A phenylalanine in a loop, flanked by an asparagine and a glycine, marks this site on 50S ribosomal protein L24 from Sulfolobales. The binder is a nanobody, and each chain is numbered sequentially, without an antibody scheme. All structures are computed, and every statement about binding comes from prediction, not measurement.

Target sequence: MDKVKVVARLSNDLIKEYNIKRITVRKDDTVRVIRGDNFGFEGKVTQVYHDTGRIAIEGLTRKKSDGTPIYIRVHASKVEITKLNTNDPRRREIINRISSSKKGGSKER

Starting nanobody: QVKLEESGGGSVQTGGSLRLTCAASGRTSSIYAVGWFRQAPGKEREFVSGIFWDKGITGYADSVKGRFTISRDNAKNTVDLQMNSLKPEDTAIYYCAALVKRKKSGRPEDWDYWGQGTQVTVSS

Structure prediction before any mutation:
């Protein structure tokens, strides 16, 4: 398969909530751009491009020379997830499984 | 409220360097990110560089990556932009801006506080 995992880090608030540092990006996740020309932009993921590891974000577009708007495709390494789309039960199960396995690693009181 | 004051602007020749400083005062604990923007005559204000206040994660526009470095000094509540290998195309008014809340858009109009601007002129 030519597809790659499209993985992004979670925001600090989400890491504290879920005890997960990184996860695959899904459509309708909310992300924030943390590197590059679009630094600070936040919005919902509208498309995930598994062949290049990039995402499209609602409202983040540019115009071609003919005036046609196109999405700016941002590599997942340049964003962090600020809100997880948990409408899919299978994703909720994955999140719970990863979160539970990580809780067993702490030795501090 | 947050106040931002830029300094360090001036004139240099192509290939030269300048260091801009943005001094933040007021309710600086509420700052989420600080960014540098610039506006050349007849152009729209554009993002140059940014830094998230608590983590120190930095971002750069493609046109300045490798030449500009953003950094902060927690003790002084300042954010600096070291500008190296300057080109005439870098000539602009440079503005410091702050975000105190997360926004839907990273466009200039969504940033909460702005400095007055400092002129940078690069001669050929």
């Amino acid at each position: 398969m030519d597809k790659v995992k499209v993985v992004a880090r979670l925001s600090n608030d989400l890491i504290k909530e879920y005890n997960i540092k990184r996860i695959t990006v899904r459509k309708d996740d909310t992300v924030r751009v943390i590197r590059g020309d679009n630094f600070g932009f936040e919005g919902k993921v509208t498309q995930v491009y598994h062949d290049t590891g990039r995402i499209a974000i609602e409202g983040l577009t540019r115009k071609k020379s003919d005036g046609t708007p196109i999405y700016i495709r941002v590599h997942a390494s340049k964003v962090e997830i600020t809100k997880l789309n948990t409408n899919d039960p299978r994703r909720r199960e994955i999140i719970n499984r990863i979160s539970s396995s990580k809780k067993g690693g702490s030795k501090e009181r | 409220q947050v106040k931002l004051e830029e300094s360090g602007g001036g004139s240099v020749q192509t290939g030269g360097s300048l260091r801009l400083t943005c001094a933040a005062s007021g309710r600086t604990s509420s700052i989420y990110a600080v960014g540098w923007f610039r506006q050349a005559p007849g152009k729209e204000r554009e993002f140059v560089s940014g830094i998230f206040w608590d983590k120190g994660i930095t971002g750069y526009a493609d046109s300045v990556k490798g030449r500009f470095t953003i950094s902060r000094d927690n003790a002084k509540n300042t954010v600096d932009l070291q500008m190296n290998s300057l080109k005439p195309e870098d000539t602009a008014i440079y503005y410091c801006a702050a975000l105190v809340k997360r926004k839907k858009s990273g466009r200039p109009e969504d940033w909460d506080y702005w400095g007055q601007g400092t002129q940078v002129t690069v001669s050929s």

At the start, binder residues Ala33, Phe47, Phe52 and Trp111 surround that phenylalanine, target Phe39. Binder Ile57 rests against target Ile34, while binder Arg102 forms a salt bridge with target Asp13 but lies near the positive charge of target Arg32. All mutations below are in the binder.

The first variant puts tryptophan in place of Gly59 in CDR2, and predicted binding is greatly reduced. The glycine grazes target Ile34, Arg35, Gly36 and Phe39, whereas the variant has no reliable placement. There is probably too little room here for an indole ring.

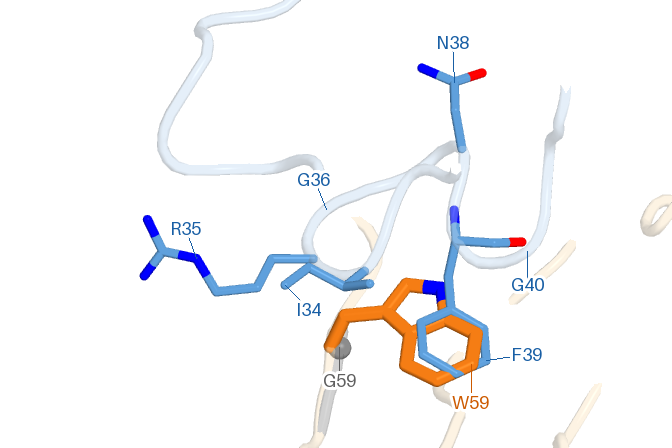
Tryptophan in place of Gly59, overlaid on the earlier pose near target Ile34 and Phe39, with the old side chain gray, the new one orange and target residues blue. Throughout, dashed lines are the polar contacts of just the one model drawn; the text follows the consensus of the predictions, so the two can differ.

With leucine in place of Ile51 and tyrosine in place of Phe52 in CDR2, plus glutamine in place of Lys104 in CDR3, predicted binding is improved. Binder Tyr52 keeps the ring's packing against target Arg32, Ile34 and Phe39 and adds hydrogen bonds to the backbone of target Val33 and Gly40. Binder Lys103 also gains a backbone hydrogen bond with target Gly40, and binder Arg102 no longer lies close to target Arg32. Positions 51 and 104 make only light contact before and after, so the new hydroxyl is a plausible contributor, though it is not tested alone. All three mutations are carried forward.

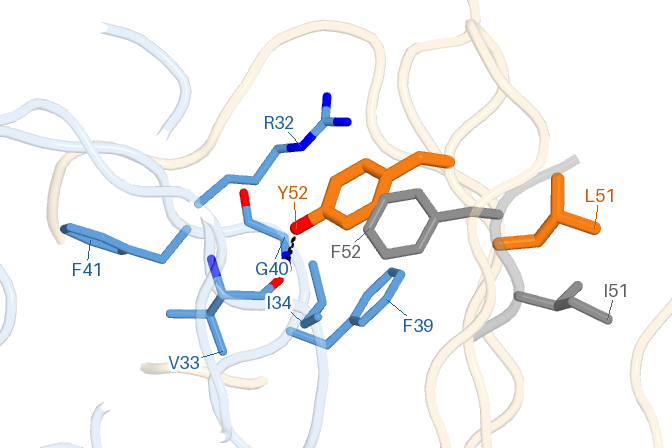
Tyrosine in place of Phe52 and leucine in place of Ile51, with target Val33, Phe39 and Gly40.

Tyrosine in place of Asp54 in CDR2, with proline in place of Leu99 and glycine in place of Arg102 in CDR3, sharply reduces predicted binding. The original residues supply, respectively, a salt bridge to target Arg32 and packing against target Gly40 and Glu42. No dependable complex emerges, perhaps because the charge pair is lost or because proline and glycine reshape CDR3.

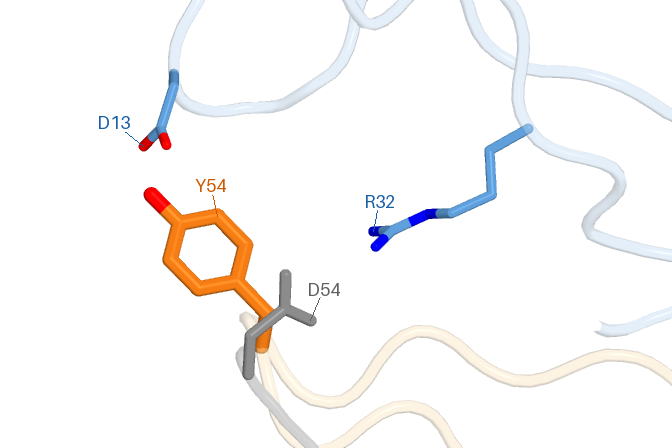
Tyrosine in place of Asp54, overlaid on the earlier pose beside target Asp13 and Arg32.

Next come phenylalanine in place of Tyr52 and phenylalanine in place of Gln104, and predicted binding is greatly reduced. The nanobody's position becomes uncertain. Phenylalanine lacks the hydroxyl that reaches the target backbone, but the new ring at 104, where glutamine skims target Phe41 and Glu42, may also contribute.

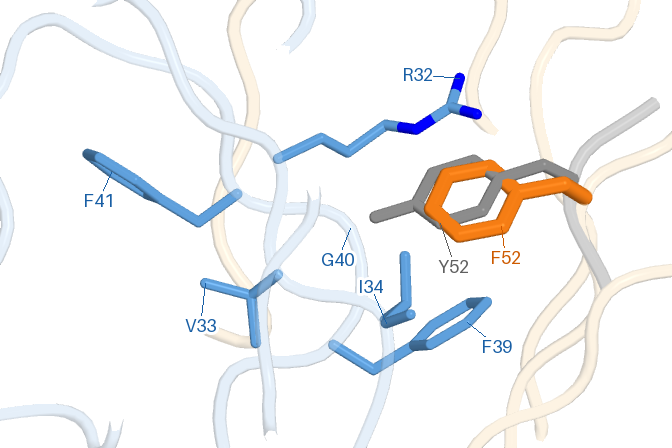
Phenylalanine in place of Tyr52, with target Val33, Phe39 and Gly40.

Serine in place of Tyr32 in CDR1 and proline in place of Gly50 in CDR2 leave predicted binding much reduced, with no convincing pose. Serine is probably too short to reproduce the tyrosine's hydrogen bonds to target Arg32 and Glu42, and proline may distort the binder's backbone beside target Phe39.

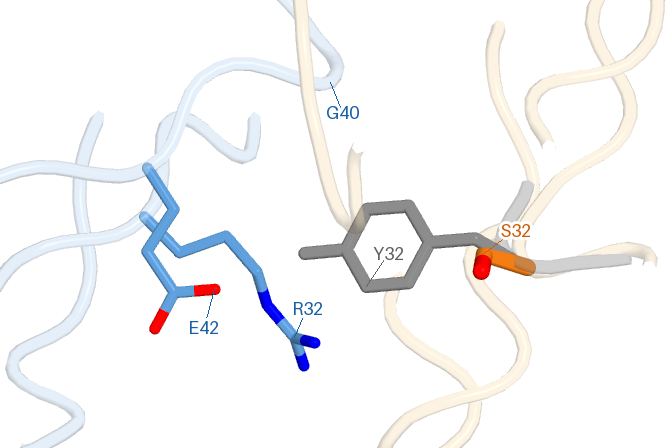
Serine in place of Tyr32, overlaid on the earlier pose near target Arg32 and Glu42.

With valine in place of Ile57 in CDR2 and glutamine in place of Arg102, predicted binding is greatly improved. Valine touches target Ile34 more lightly than isoleucine does. Glutamine keeps the arginine's packing against target Glu42 and adds a hydrogen bond to its backbone. Elsewhere, binder Pro108 settles against target Asp37, and binder Tyr32 loses its hydrogen bond to target Arg32. Smaller side chains may let the surfaces fit better, though neither mutation can be credited separately. Both are kept.

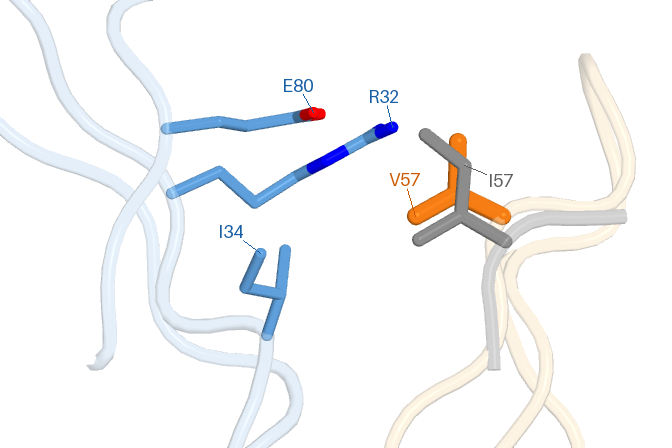
Valine in place of Ile57, with target Arg32, Ile34 and Glu80.

A variant with glutamate in place of Tyr32 and lysine in place of Val57 shows greatly reduced predicted binding and cannot be placed reliably. The tyrosine lies against target Gly40 and hydrogen bonds to target Glu42, which a glutamate might repel. Lysine would bring a positive charge toward target Arg32 and the nonpolar target Ile34.

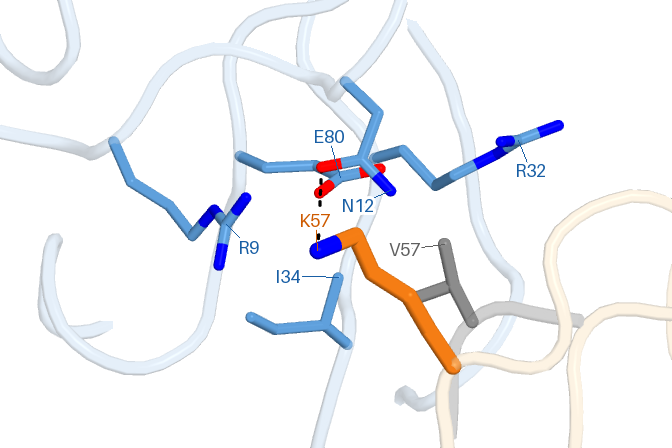
Lysine in place of Val57, with target Arg32, Ile34 and Glu80.

Valine in place of Leu51 and arginine in place of Lys55, both in CDR2, leave predicted binding essentially unchanged. Position 51 still brushes target Phe39, and arginine preserves the lysine's salt bridge with target Asp13. Similar chemistry seems to do the same job, and neither mutation is kept.

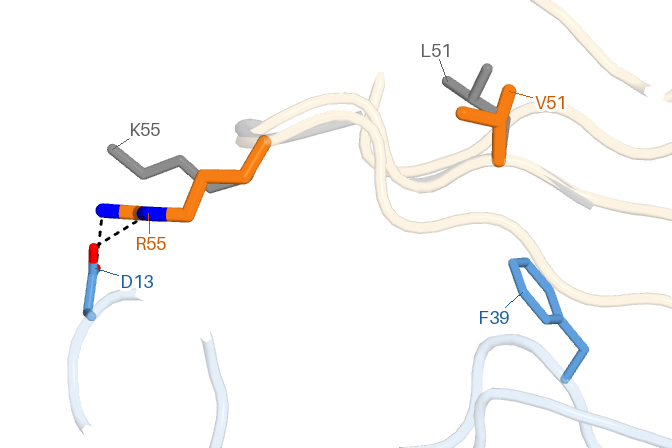
Arginine in place of Lys55 and valine in place of Leu51, with target Asp13 and Phe39.

Phenylalanine in place of Tyr52, alanine in place of Gly59 and alanine in place of Ser105 in CDR3 together reduce predicted binding greatly. No trustworthy pose remains. The tyrosine hydroxyl is again missing, but an added methyl near target Ile34, or the loss of serine's hydroxyl near target Phe41 and Leu60, could also matter.

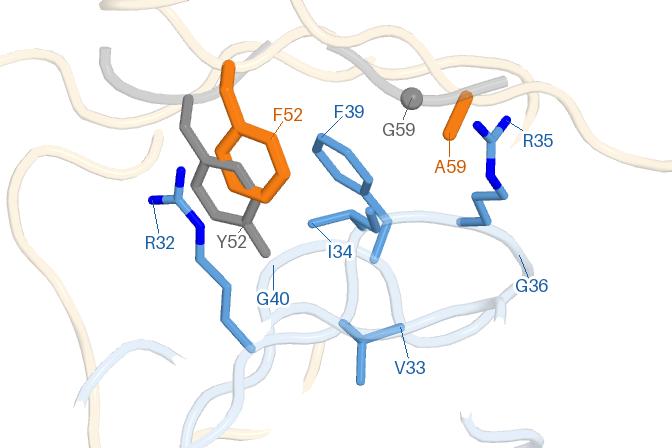
Phenylalanine in place of Tyr52 and alanine in place of Gly59, with target Val33, Ile34, Phe39 and Gly40.

With lysine in place of Tyr52 as the only mutation, predicted binding is sharply reduced and the pose is uncertain. This isolates position 52. A flexible, charged chain apparently cannot replace a ring that lies against target Arg32 and Phe39 while holding a hydroxyl to the target backbone.

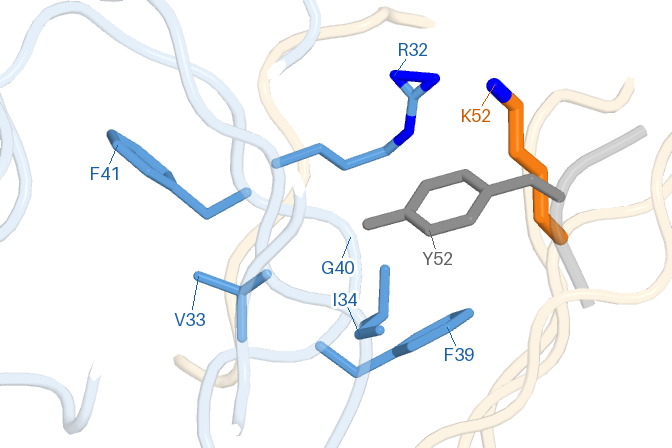
Lysine in place of Tyr52, with target Arg32, Val33, Phe39 and Gly40.

Arginine in place of Gly106 in CDR3 greatly reduces predicted binding. The glycine lightly meets target Asn38, Leu60, Thr61 and Ile72, while the variant finds no clear placement. The space may be too tight, or CDR3 may need a backbone shape that glycine adopts most easily.

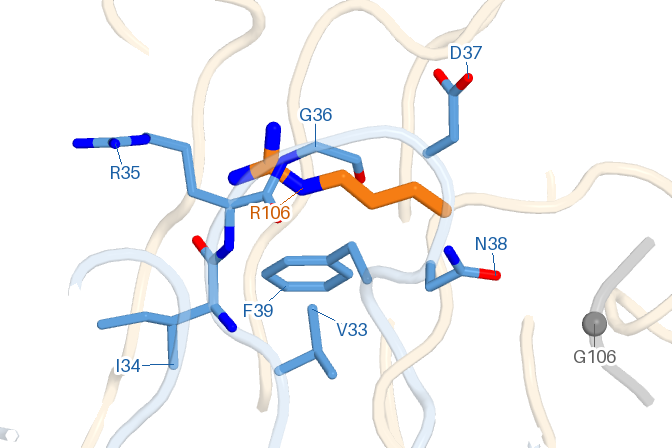
Arginine in place of Gly106, overlaid on the earlier pose along target Val33 to Phe39.

With serine in place of Gln102, predicted binding is improved. Glutamine's packing and hydrogen bond with target Glu42 give way to faint contact with target Gly40 and Glu42. These contacts do not explain the gain, although a smaller residue may ease crowding. The serine joins the best design so far.

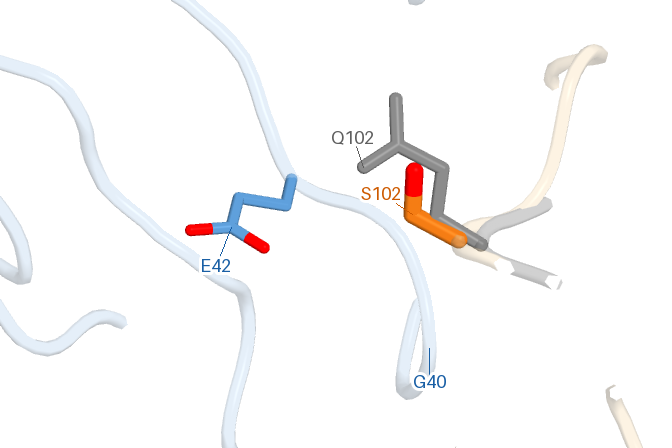
Serine in place of Gln102, with target Gly40 and Glu42.

Aspartate in place of Tyr52 leaves predicted binding greatly reduced, without a reliable pose. Although target Arg32 offers an opposite charge nearby, aspartate is probably too short and polar to cover target Ile34 and Phe39 or reach the backbone as tyrosine does.

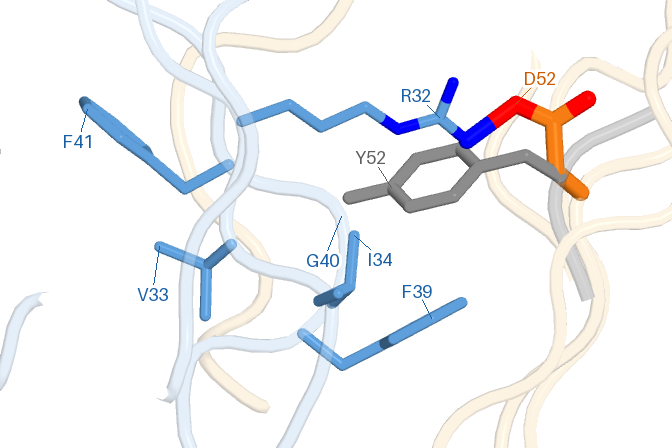
Aspartate in place of Tyr52, with target Arg32, Ile34 and Phe39.

Another variant combines phenylalanine in place of Gly50, aspartate in place of Tyr52 and histidine in place of Pro108 in CDR3, and predicted binding is much reduced. The nanobody adopts a different pose. Position 50 leaves target Phe39 for Pro89, position 108 leaves target Asp37 to graze Arg90 and Ile94, and position 52 has no consistent partner. The new contacts apparently do not compensate for those lost.

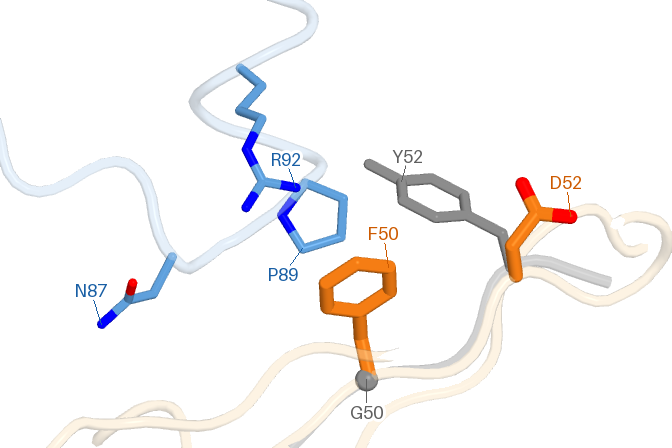
Aspartate in place of Tyr52 and phenylalanine in place of Gly50, with the old binder overlaid on the new pose near target Asn87, Pro89 and Arg92.

Arginine in place of Tyr32 and methionine in place of Gly59 reduce predicted binding sharply, leaving the complex poorly defined. Arginine could in principle pair with target Glu42, the tyrosine's partner, so it need not be the cause. Methionine may crowd target Ile34 and Phe39, as suspected for tryptophan at this position.

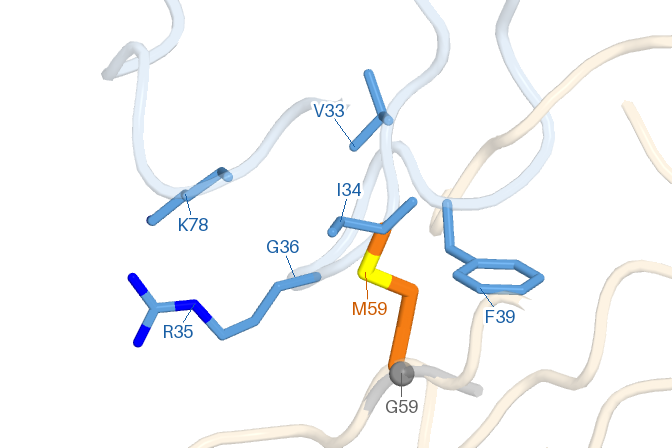
Methionine in place of Gly59, overlaid on the earlier pose near target Ile34, Gly36 and Phe39.

With valine in place of Ala33 in CDR1, and threonine in place of Gly106 and valine in place of Trp111 in CDR3, predicted binding is greatly reduced. No pose is dependable. The mutations remove a broad ring from target Phe39, enlarge an alanine that just reaches the same residue, and add bulk near target Asn38. Any of these could be responsible.

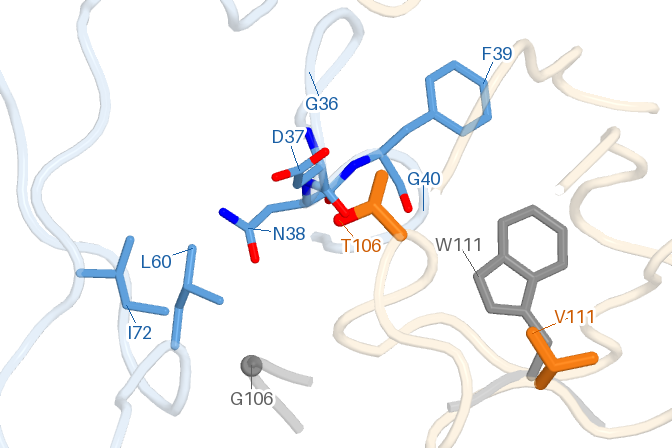
Threonine in place of Gly106 and valine in place of Trp111, overlaid on the earlier pose near target Asn38, Phe39 and Leu60.

Phenylalanine in place of Tyr32, arginine in place of Lys55 and glutamine in place of Gly106 give greatly reduced predicted binding and an uncertain placement. Arginine at 55 is tolerated in an earlier variant, so the likelier causes are the lost hydrogen bond from binder Tyr32 to target Glu42 and the added side chain at 106.

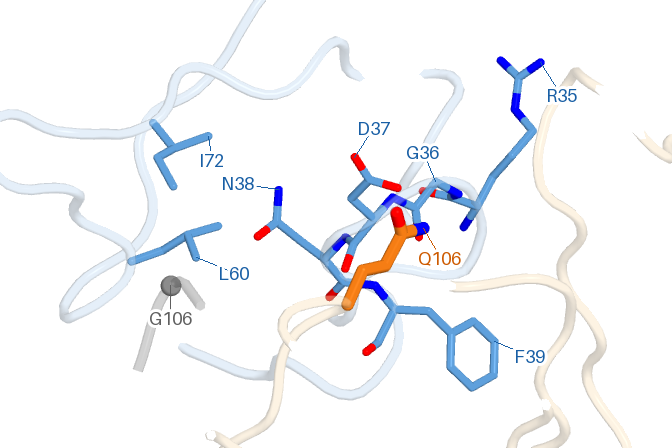
Glutamine in place of Gly106, overlaid on the earlier pose near target Asn38, Leu60 and Ile72.

The best design overall carries Leu51, Tyr52, Val57, Ser102 and Gln104. Its predicted binding is greatly improved over the start, and its interface is modelled with moderate confidence.

Final nanobody: QVKLEESGGGSVQTGGSLRLTCAASGRTSSIYAVGWFRQAPGKEREFVSGLYWDKGVTGYADSVKGRFTISRDNAKNTVDLQMNSLKPEDTAIYYCAALVKSKQSGRPEDWDYWGQGTQVTVSS

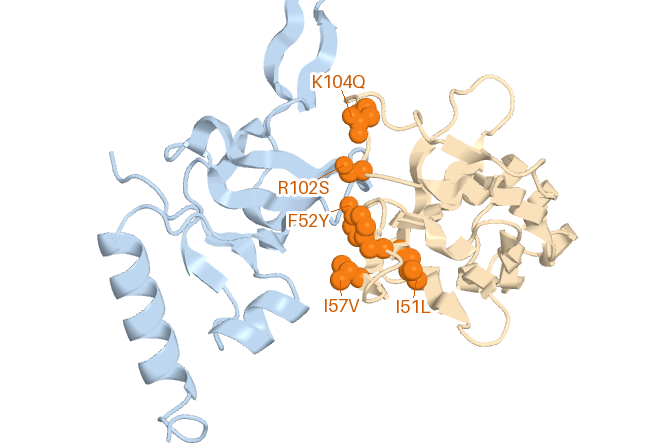
The whole final complex, with the target pale blue, the binder pale orange and side chains that differ from the start as orange spheres.

The predictions favor a binder that surrounds target Phe39 with aromatic rings, from its own Phe47, Tyr52 and Trp111, and hydrogen bonds to the neighboring target backbone. Tyrosine at 52 does both jobs, supported by the backbone of binder Lys103. Around this center, the favored design pairs its Asp54 with target Arg32, a positive residue at 55 with target Asp13, and its Tyr32 with target Glu42. Binder Val57, Leu99 and Pro108 add nonpolar packing. These surrounding positions are never changed alone, so their individual importance is less certain.

At binder position 102, the predictions prefer small, neutral serine to glutamine. They argue against lysine or aspartate at 52 and against bulky replacements for Gly59 or Gly106, with weaker evidence for preserving Gly50. Beside this target's loop, a glycine that makes little contact may be valuable for the room it leaves.